# Fitting a nanobody to an archaeal DUF2551 protein

The surface this nanobody covers is mostly helical. On one side, a helix near the start of the target chain mixes charged side chains with a small nonpolar patch. On the other, helices, a strand and the chain's tail offer alanine, leucine, isoleucine and valine beside acidic groups. The target is a DUF2551 domain-containing protein from Euryarchaeota.

Target sequence: MRSPHEIKAVIEGRLRMYLSRDQTGVRHAMLKLFLKIKTLTIAKICELLNRRFKISYHSVAAMVGIIASRIGILHVMKNKEGTHSVYQIKEQYADLVAGIVGAV

Starting nanobody: EVQLVESGGGLVQAGGSLRLSCAASGFTFSDYPMYWYRQAPGKQRVVVASISIIGTTTYSNSVKGRFTISRDNAKNTVYLQMNSLKPEDTAVYYCARLKYSSSTLEWHWGQGTQVTVSS

The predicted pose of the binder on its target:
Amino acid sequence: MRSPHEIKAVIEGRLRMYLSRDQTGVRHAMLKLFLKIKTLTIAKICELLNRRFKISYHSVAAMVGIIASRIGILHVMKNKEGTHSVYQIKEQYADLVAGIVGAV
Amino acid sequence: EVQLVESGGGLVQAGGSLRLSCAASGFTFSDYPMYWYRQAPGKQRVVVASISIIGTTTYSNSVKGRFTISRDNAKNTVYLQMNSLKPEDTAVYYCARLKYSSSTLEWHWGQGTQVTVSS
Repeated sequence: MRSPHEIKAVIEGRLRMYLSRDQTGVRHAMLKLFLKIKTLTIAKICELLNRRFKISYHSVAAMVGIIASRIGILHVMKNKEGTHSVYQIKEQYADLVAGIVGAV
Repeated sequence: EVQLVESGGGLVQAGGSLRLSCAASGFTFSDYPMYWYRQAPGKQRVVVASISIIGTTTYSNSVKGRFTISRDNAKNTVYLQMNSLKPEDTAVYYCARLKYSSSTLEWHWGQGTQVTVSS
């Protein structure tokens, strides 16, 4: 059984790998949104990112999926109506994310 | 209660070396990235170096190649080895950690240790 420290260390490695390939800065920008806004939908992320980037809804959805499942730093929930997924950063990893993306 | 206690500061000639230590208590030290900041007279507190939970380090451009951050998780201690010191390095040096709670980033600081580099 992995300790909380060991899990957090694995997540750090995943985050650093993910961001090392961020040619446009969009991956950094998306992670910063999760630090600033408590809950987000794919549609809202797409709207906010398109202020600075030209990125499709499908690309945003794919990126959020990676962050949620393969990196493992998001809670995935449903809205009150049960029709859309809502995403929120897991608080225990937010300080790690903030340090890595330079939001400090 | 979180406590960060810096030591190792002092007066040193330009070109000299100092090693700062920061003893941490009141939290699970190994779970947090650790930071050294400094504040020169009349200026804002600025980051000098950081070390992640897996040991990855970053440095400000002004100290790269001269300063080395390290940590010893068994001793709950983070260090800053400062070589080739310049008068411009004169500042109060602070150990820090960042905590995120309730959608707010919160810095926890030590009391600081004075480093004075004479020309």

Residues are numbered sequentially along each chain, without an antibody numbering scheme. All structures and outcomes here are computed by a structural model, so they are plausible but untested by experiment. Every replacement is in the binder, and each variant is built on and compared with the reference, the best design up to that point.

## 1. L105F

The binder's Leu105, in CDR3, rests against target Ala98. What does a larger, aromatic side chain do here?

Prediction: The variant ranks about the same, and the starting design remains the reference. Phe105 reaches target Leu35 and Ala94 as well as Ala98, but binder Tyr100 loses its hydrogen bond to the Leu35 backbone. The gain and loss may cancel.

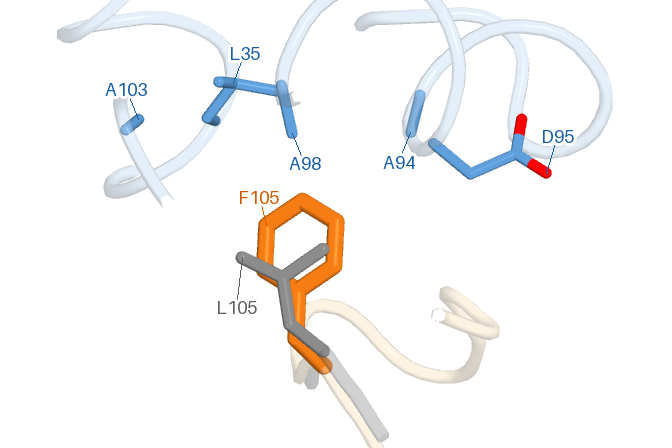
L105F near target Leu35, Ala94 and Ala98, with the old side chain gray, the new one orange and target residues blue. Throughout, dashed lines are the polar contacts of just the one model drawn; only those that persist from model to model count as bonds in the text.

## 2. S30H and I53H

Binder Ser30 in CDR1 makes a backbone hydrogen bond to target His5. Binder Ile53 in CDR2 lies against target Lys8 and Ala9, with a backbone hydrogen bond to Glu12. What if both become histidine?

Prediction: The variant ranks far worse and cannot be placed reliably on the target. A polar ring may suit Ile53's nonpolar contact poorly, though either replacement could be responsible.

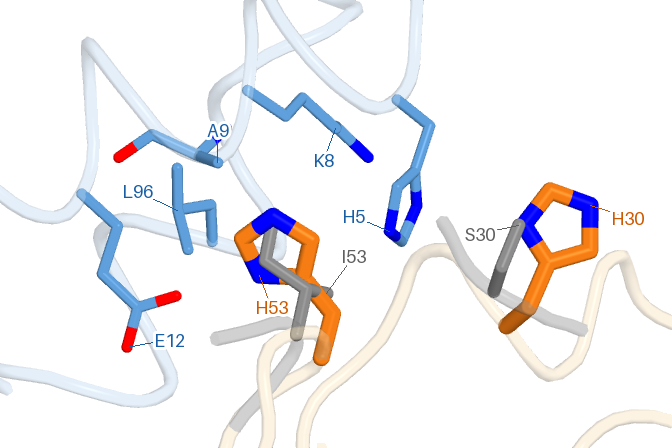
S30H and I53H beside target His5, Lys8, Ala9 and Glu12.

## 3. L98G

Binder Leu98 in CDR3 only grazes target Asp95, Ala98 and Val104. What follows from removing its side chain?

Prediction: Predicted affinity falls sharply, and no dependable binding geometry emerges. Such light contacts do not explain the loss. Leucine may support the loop's shape, whereas glycine leaves a gap and frees the backbone.

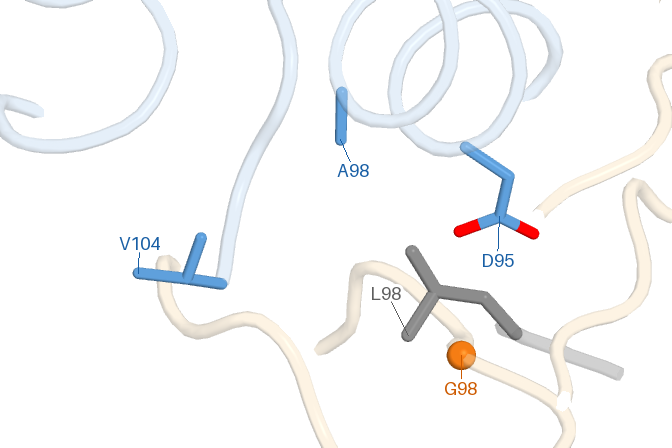
L98G with target Asp95, Ala98 and Val104.

## 4. L105G

Binder Leu105 covers the small side chain of target Ala98. How does glycine compare?

Prediction: This variant is predicted to bind much more weakly, and its position on the target is uncertain. Since phenylalanine is tolerated, the site probably needs hydrophobic bulk more than one exact shape. Added loop flexibility may also contribute.

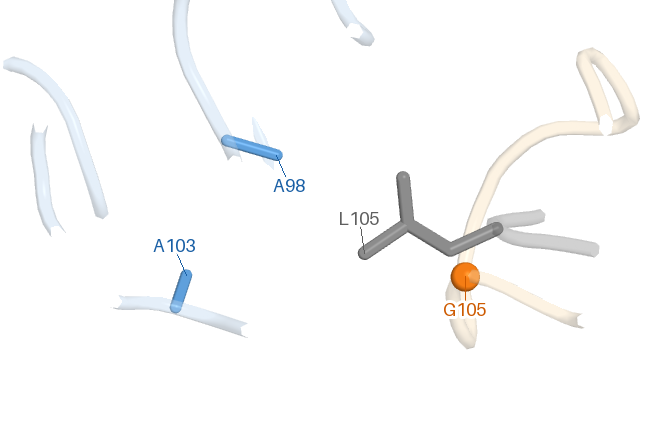
L105G, overlaid on the reference pose, near target Ala98 and Ala103.

## 5. I53T

Binder Ile53 contacts target Lys8 and Ala9 and hydrogen-bonds through its backbone to Glu12. What happens with threonine, which is similarly branched but smaller and polar?

Prediction: The replacement is expected to hurt badly, leaving no convincing complex. Threonine has the same backbone groups, so the side chain is the likely cause. Alanine's methyl group and lysine's hydrocarbon stem probably prefer a nonpolar partner to a hydroxyl.

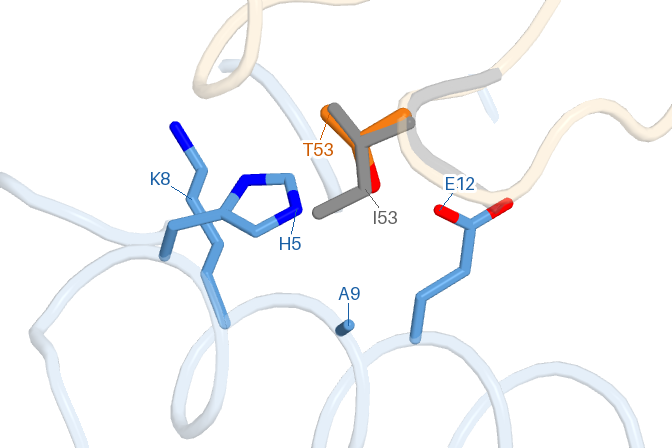
I53T, overlaid on the reference pose, with target His5, Lys8, Ala9 and Glu12.

## 6. I53T and T56S

Binder Thr56 leans on target Arg16, along the same helix where binder Ile53 meets Lys8 and Ala9. How does the design fare when both CDR2 side chains shrink?

Prediction: It ranks far worse, with no settled placement. I53T alone already does this, so the result says little about Ser56 except that it offers no rescue.

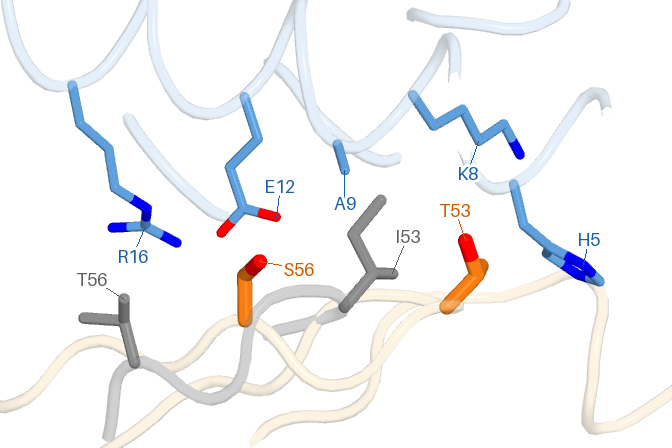
I53T and T56S along target Lys8, Ala9, Glu12 and Arg16.

## 7. Y35R

Binder Tyr35 in CDR1 lightly brushes target Gly99 and Val104. What is the effect of exchanging its ring for a long, positive side chain?

Prediction: Modelled binding is much weaker, and the new contacts cannot be assigned with confidence. Those target residues offer arginine no charged side chain to pair with, and the ring may also support the nanobody's own structure.

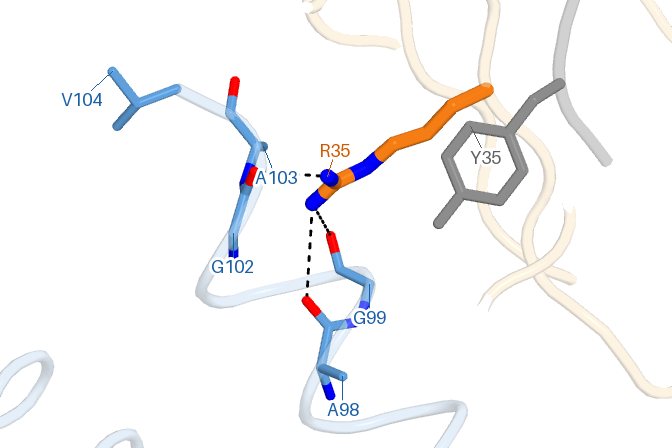
Y35R near target Ala98, Gly99 and Val104.

## 8. L98F

Binder Leu98 sits just within reach of target Asp95, Ala98 and Val104. What does enlarging it to phenylalanine do?

Prediction: The variant ranks far worse and has no trustworthy bound arrangement. With glycine also unfavorable, leucine's size seems to suit the loops as they stand in this reference, although its sparse target contacts do not show why.

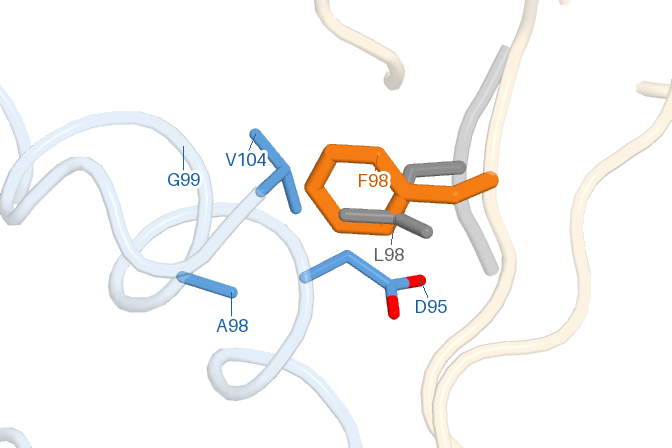
L98F facing target Asp95, Ala98, Gly99 and Val104.

## 9. D31L and I53E

Binder Asp31 hydrogen-bonds to target His5 and, through its backbone, to Lys8. Binder Ile53 lies on target Lys8 and Ala9. What if the first turns nonpolar and the second acidic?

Prediction: Predicted affinity drops steeply, and the docking is unresolved. Leucine cannot make a side-chain hydrogen bond, and the new glutamate could repel target Glu12. The two effects cannot be separated here.

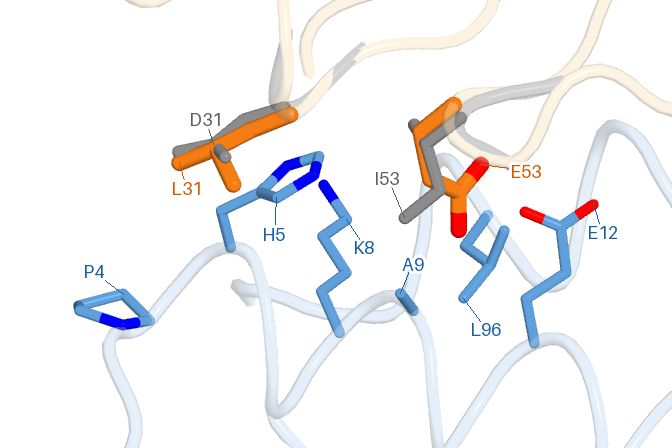
D31L and I53E, overlaid on the reference pose, near target His5, Lys8, Ala9 and Glu12.

## 10. Y35Q and L105F

Binder Tyr35 skims target Gly99 and Val104, while binder Leu105 meets target Ala98. What comes of removing a ring at one position and adding one at the other?

Prediction: The pair is expected to hurt greatly, and no reliable complex forms in the model. L105F alone is neutral, so suspicion falls on Y35Q or the combination. As with arginine, a flexible polar side chain may be a poor substitute for tyrosine.

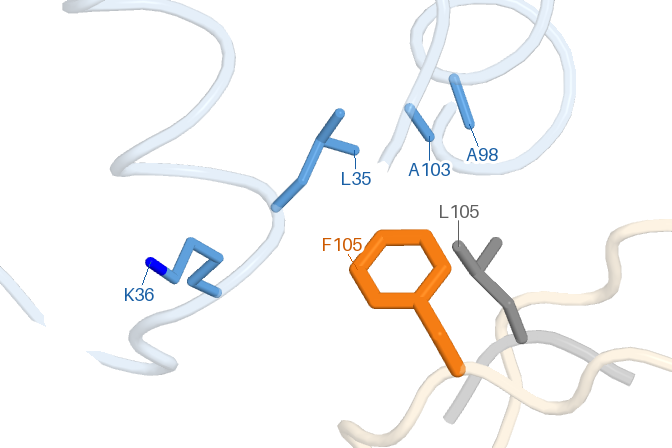
L105F with target Leu35, Lys36, Ala98 and Ala103.

## 11. L98F and S101G

In the binder's CDR3, Ser101 has a glancing contact with target Glu91, as Leu98 does with target Asp95, Ala98 and Val104. How does Phe98 fare alongside a more flexible backbone?

Prediction: The variant ranks far worse, with its orientation on the target in doubt. This matches L98F alone, so glycine apparently does not help the loop accommodate the ring.

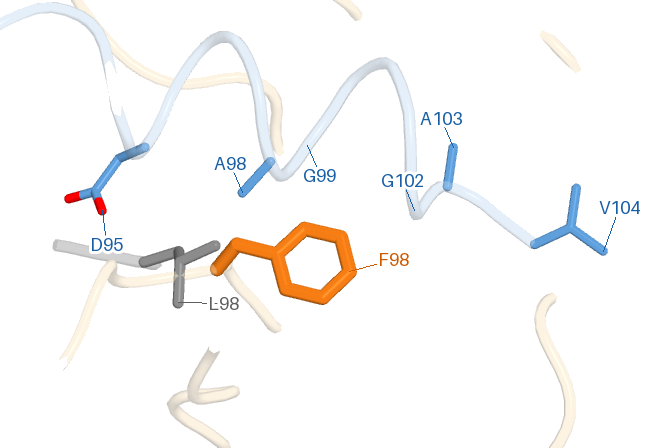
L98F among target Asp95, Ala98, Gly99 and Val104.

## 12. I53Y and W107V

Binder Ile53 sits against target Lys8 and Ala9, and binder Trp107 in CDR3 against target Val104. What if the first grows and the second shrinks?

Prediction: Binding is predicted to be far weaker, with no clear fit to the target. Tyrosine may crowd the helix, and valine may be too short to reach Val104. This variant does not distinguish between them.

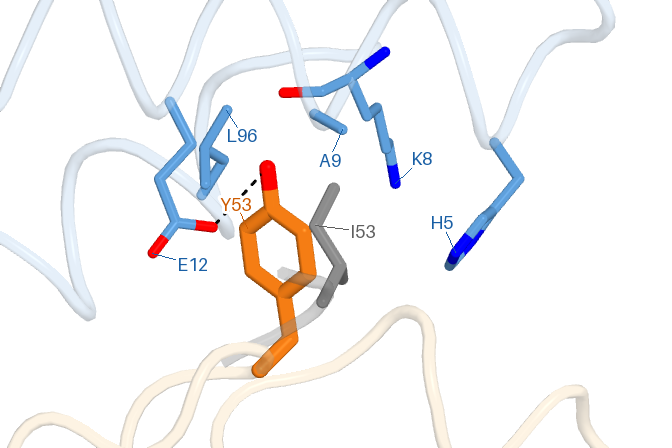
I53Y beside target His5, Lys8, Ala9 and Glu12.

## 13. P33K

Binder Pro33 in CDR1 makes only marginal contact with target Asp95. What does a lysine do near this acid?

Prediction: The variant ranks worse. Lys33 contacts target Gly99 and hydrogen-bonds to its backbone, but also approaches the positive target Arg16. Binder Asp31 gains a salt bridge with target Lys8, while target Asp95 gains a hydrogen bond from binder Tyr32 and a salt bridge with binder Lys99.

Meanwhile, binder Asp31 and Ile54 lose their backbone hydrogen bonds to target Lys8 and Glu12, and binder Ile53 leaves target Ala9. Repulsion and these losses probably outweigh the new polar contacts, which must compete with water.

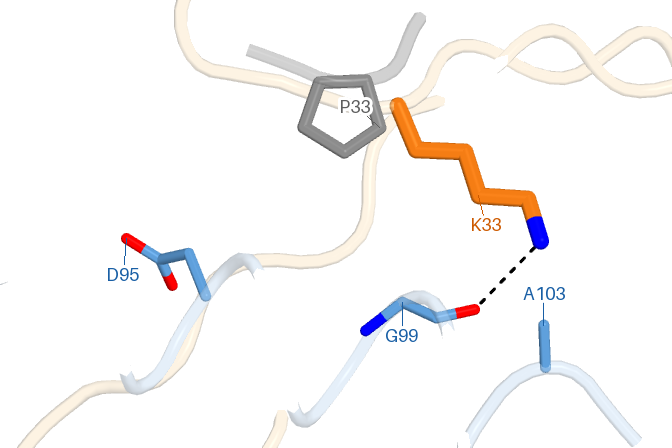
P33K with target Asp95, Gly99 and Ala103.

## 14. P33T and E106R

Binder Pro33 scarcely reaches target Asp95, and binder Glu106 in CDR3 has no consistent target contact. What follows from threonine at the first and a charge reversal at the second?

Prediction: The variant is predicted to bind more tightly and becomes the reference, carrying both replacements forward. Neither new residue holds a steady contact with the target. Binder Asp31 even loses its backbone hydrogen bond to target Lys8, and binder Ile53 its contact with target Ala9, so the contacts do not explain the gain. Altered loop shape or overall charge might, but neither replacement can be credited alone.

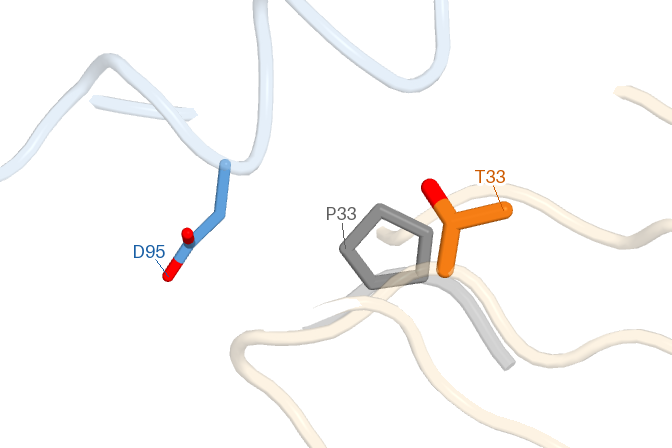
P33T near target Asp95.

## 15. L98F

In the new reference, binder Leu98 rests against target Val104. What does phenylalanine do in this setting?

Prediction: The ranking is essentially unchanged, so Leu98 stays. Phe98 lies against target Asp95, Ala98 and Gly99 instead of Val104. Binder Asp31 regains its backbone hydrogen bond to target Lys8, and binder Ile53 recovers its Ala9 contact and backbone bond to Glu12 on the target. The same replacement is very costly in variant 8, which suggests that P33T and E106R, singly or together, change what this position can accommodate.

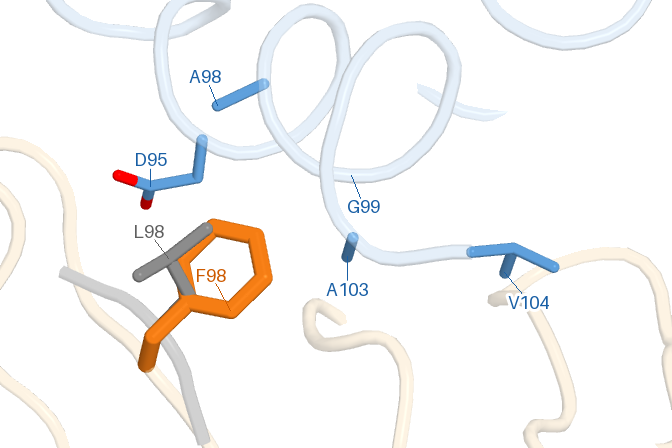
L98F alongside target Asp95, Ala98, Gly99 and Val104.

## 16. Y32W

Binder Tyr32 in CDR1 lies against target Asp95. How does tryptophan's broader ring system compare?

Prediction: Predicted affinity rises, and Y32W joins the reference. Trp32 still contacts Asp95, while binder Tyr100 no longer does. Binder Asp31 recovers its backbone hydrogen bond to target Lys8, and binder Ile53 again meets target Ala9. The larger ring may cover Asp95 more fully and seat the neighboring loops better on the helix.

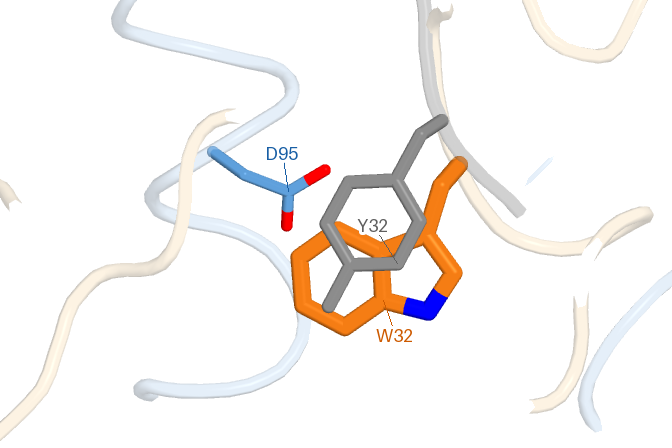
Y32W against target Asp95.

## 17. I53Y

Binder Ile53 contacts target Lys8 and Ala9 in this reference too. What does tyrosine do here as the only replacement?

Prediction: The variant ranks far worse, lacks a credible bound position and is set aside. Both the smaller threonine and the larger tyrosine are thus unfavorable on their own, suggesting a snug site suited to a medium-sized, nonpolar side chain.

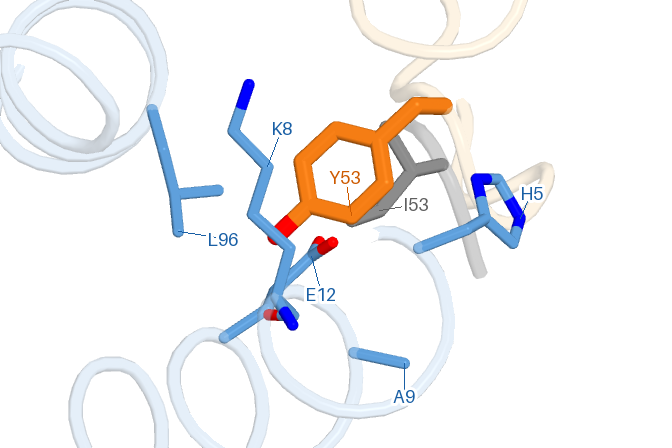
I53Y with target His5, Lys8, Ala9 and Glu12.

## 18. Y35R and I54T

Binder Tyr35 now rests on target Val104. Binder Ile54 in CDR2 touches target Ala9 and Glu12 and makes a backbone hydrogen bond to the latter. What if both become more polar?

Prediction: The variant is predicted to bind much more weakly, with no well-defined complex, and the reference stands. Y35R alone is damaging in the starting design and may suffice here. Threonine could also cover Ala9 less well, but its effect is not isolated.

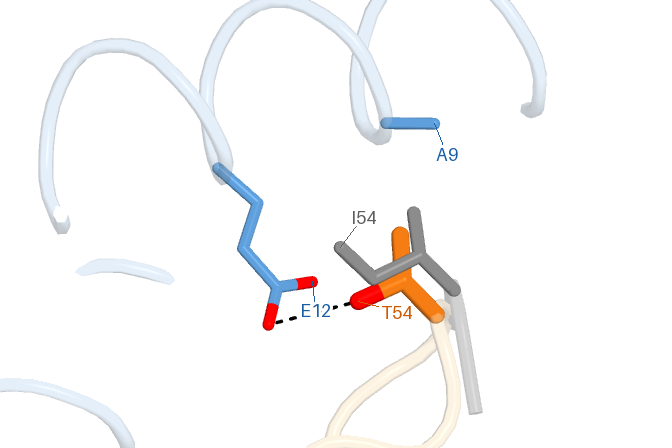
I54T next to target Ala9 and Glu12.

## What this target wants from a binder

The best design overall is variant 16, carrying Y32W, P33T and E106R. It ranks far better than the start, and its interface is predicted with moderate confidence.

Final nanobody: EVQLVESGGGLVQAGGSLRLSCAASGFTFSDWTMYWYRQAPGKQRVVVASISIIGTTTYSNSVKGRFTISRDNAKNTVYLQMNSLKPEDTAVYYCARLKYSSSTLRWHWGQGTQVTVSS

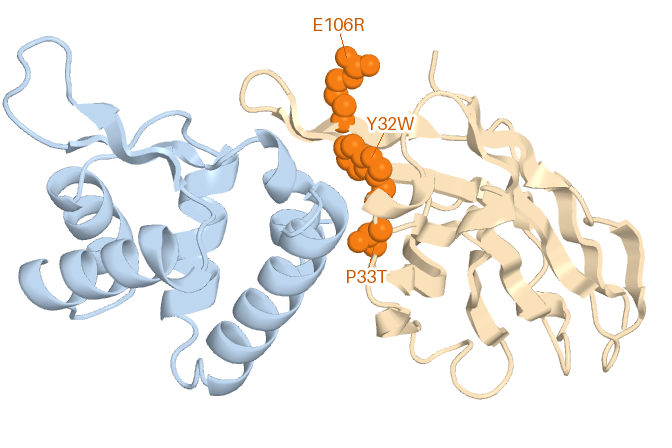
The whole final complex, with the target pale blue, the binder pale orange and the side chains from Y32W, P33T and E106R as orange spheres.

Along the target's first helix, the predictions favor nonpolar contact bordered by hydrogen bonds. Binder Ile53 and Ile54 cover target Ala9 and its neighbors, with the evidence for isoleucine strongest at position 53. Binder Ser30 and Asp31 bond to target His5, binder Ser52 and the Ile54 backbone bond to target Glu12, and binder Thr56 meets target Arg16.

Across the rest of the site, they favor aromatic and hydrophobic side chains. Binder Trp32 covers target Asp95, and binder Tyr35 and Trp107 meet target Val104. Binder Tyr100, never replaced here, spans target Leu35, Ile89, Glu91 and Ala94. Either leucine or phenylalanine serves at binder position 105, while leucine is the safer choice at 98, where tolerance of phenylalanine depends on the surrounding sequence. Binder Thr33 and Arg106 are favored as a pair despite having no steady target contact.

In the binder, the predictions argue against glycine at 98 or 105, polar or bulky replacements at 53, arginine and probably glutamine at 35, and lysine at 33, which brings a positive charge close to the target's Arg16.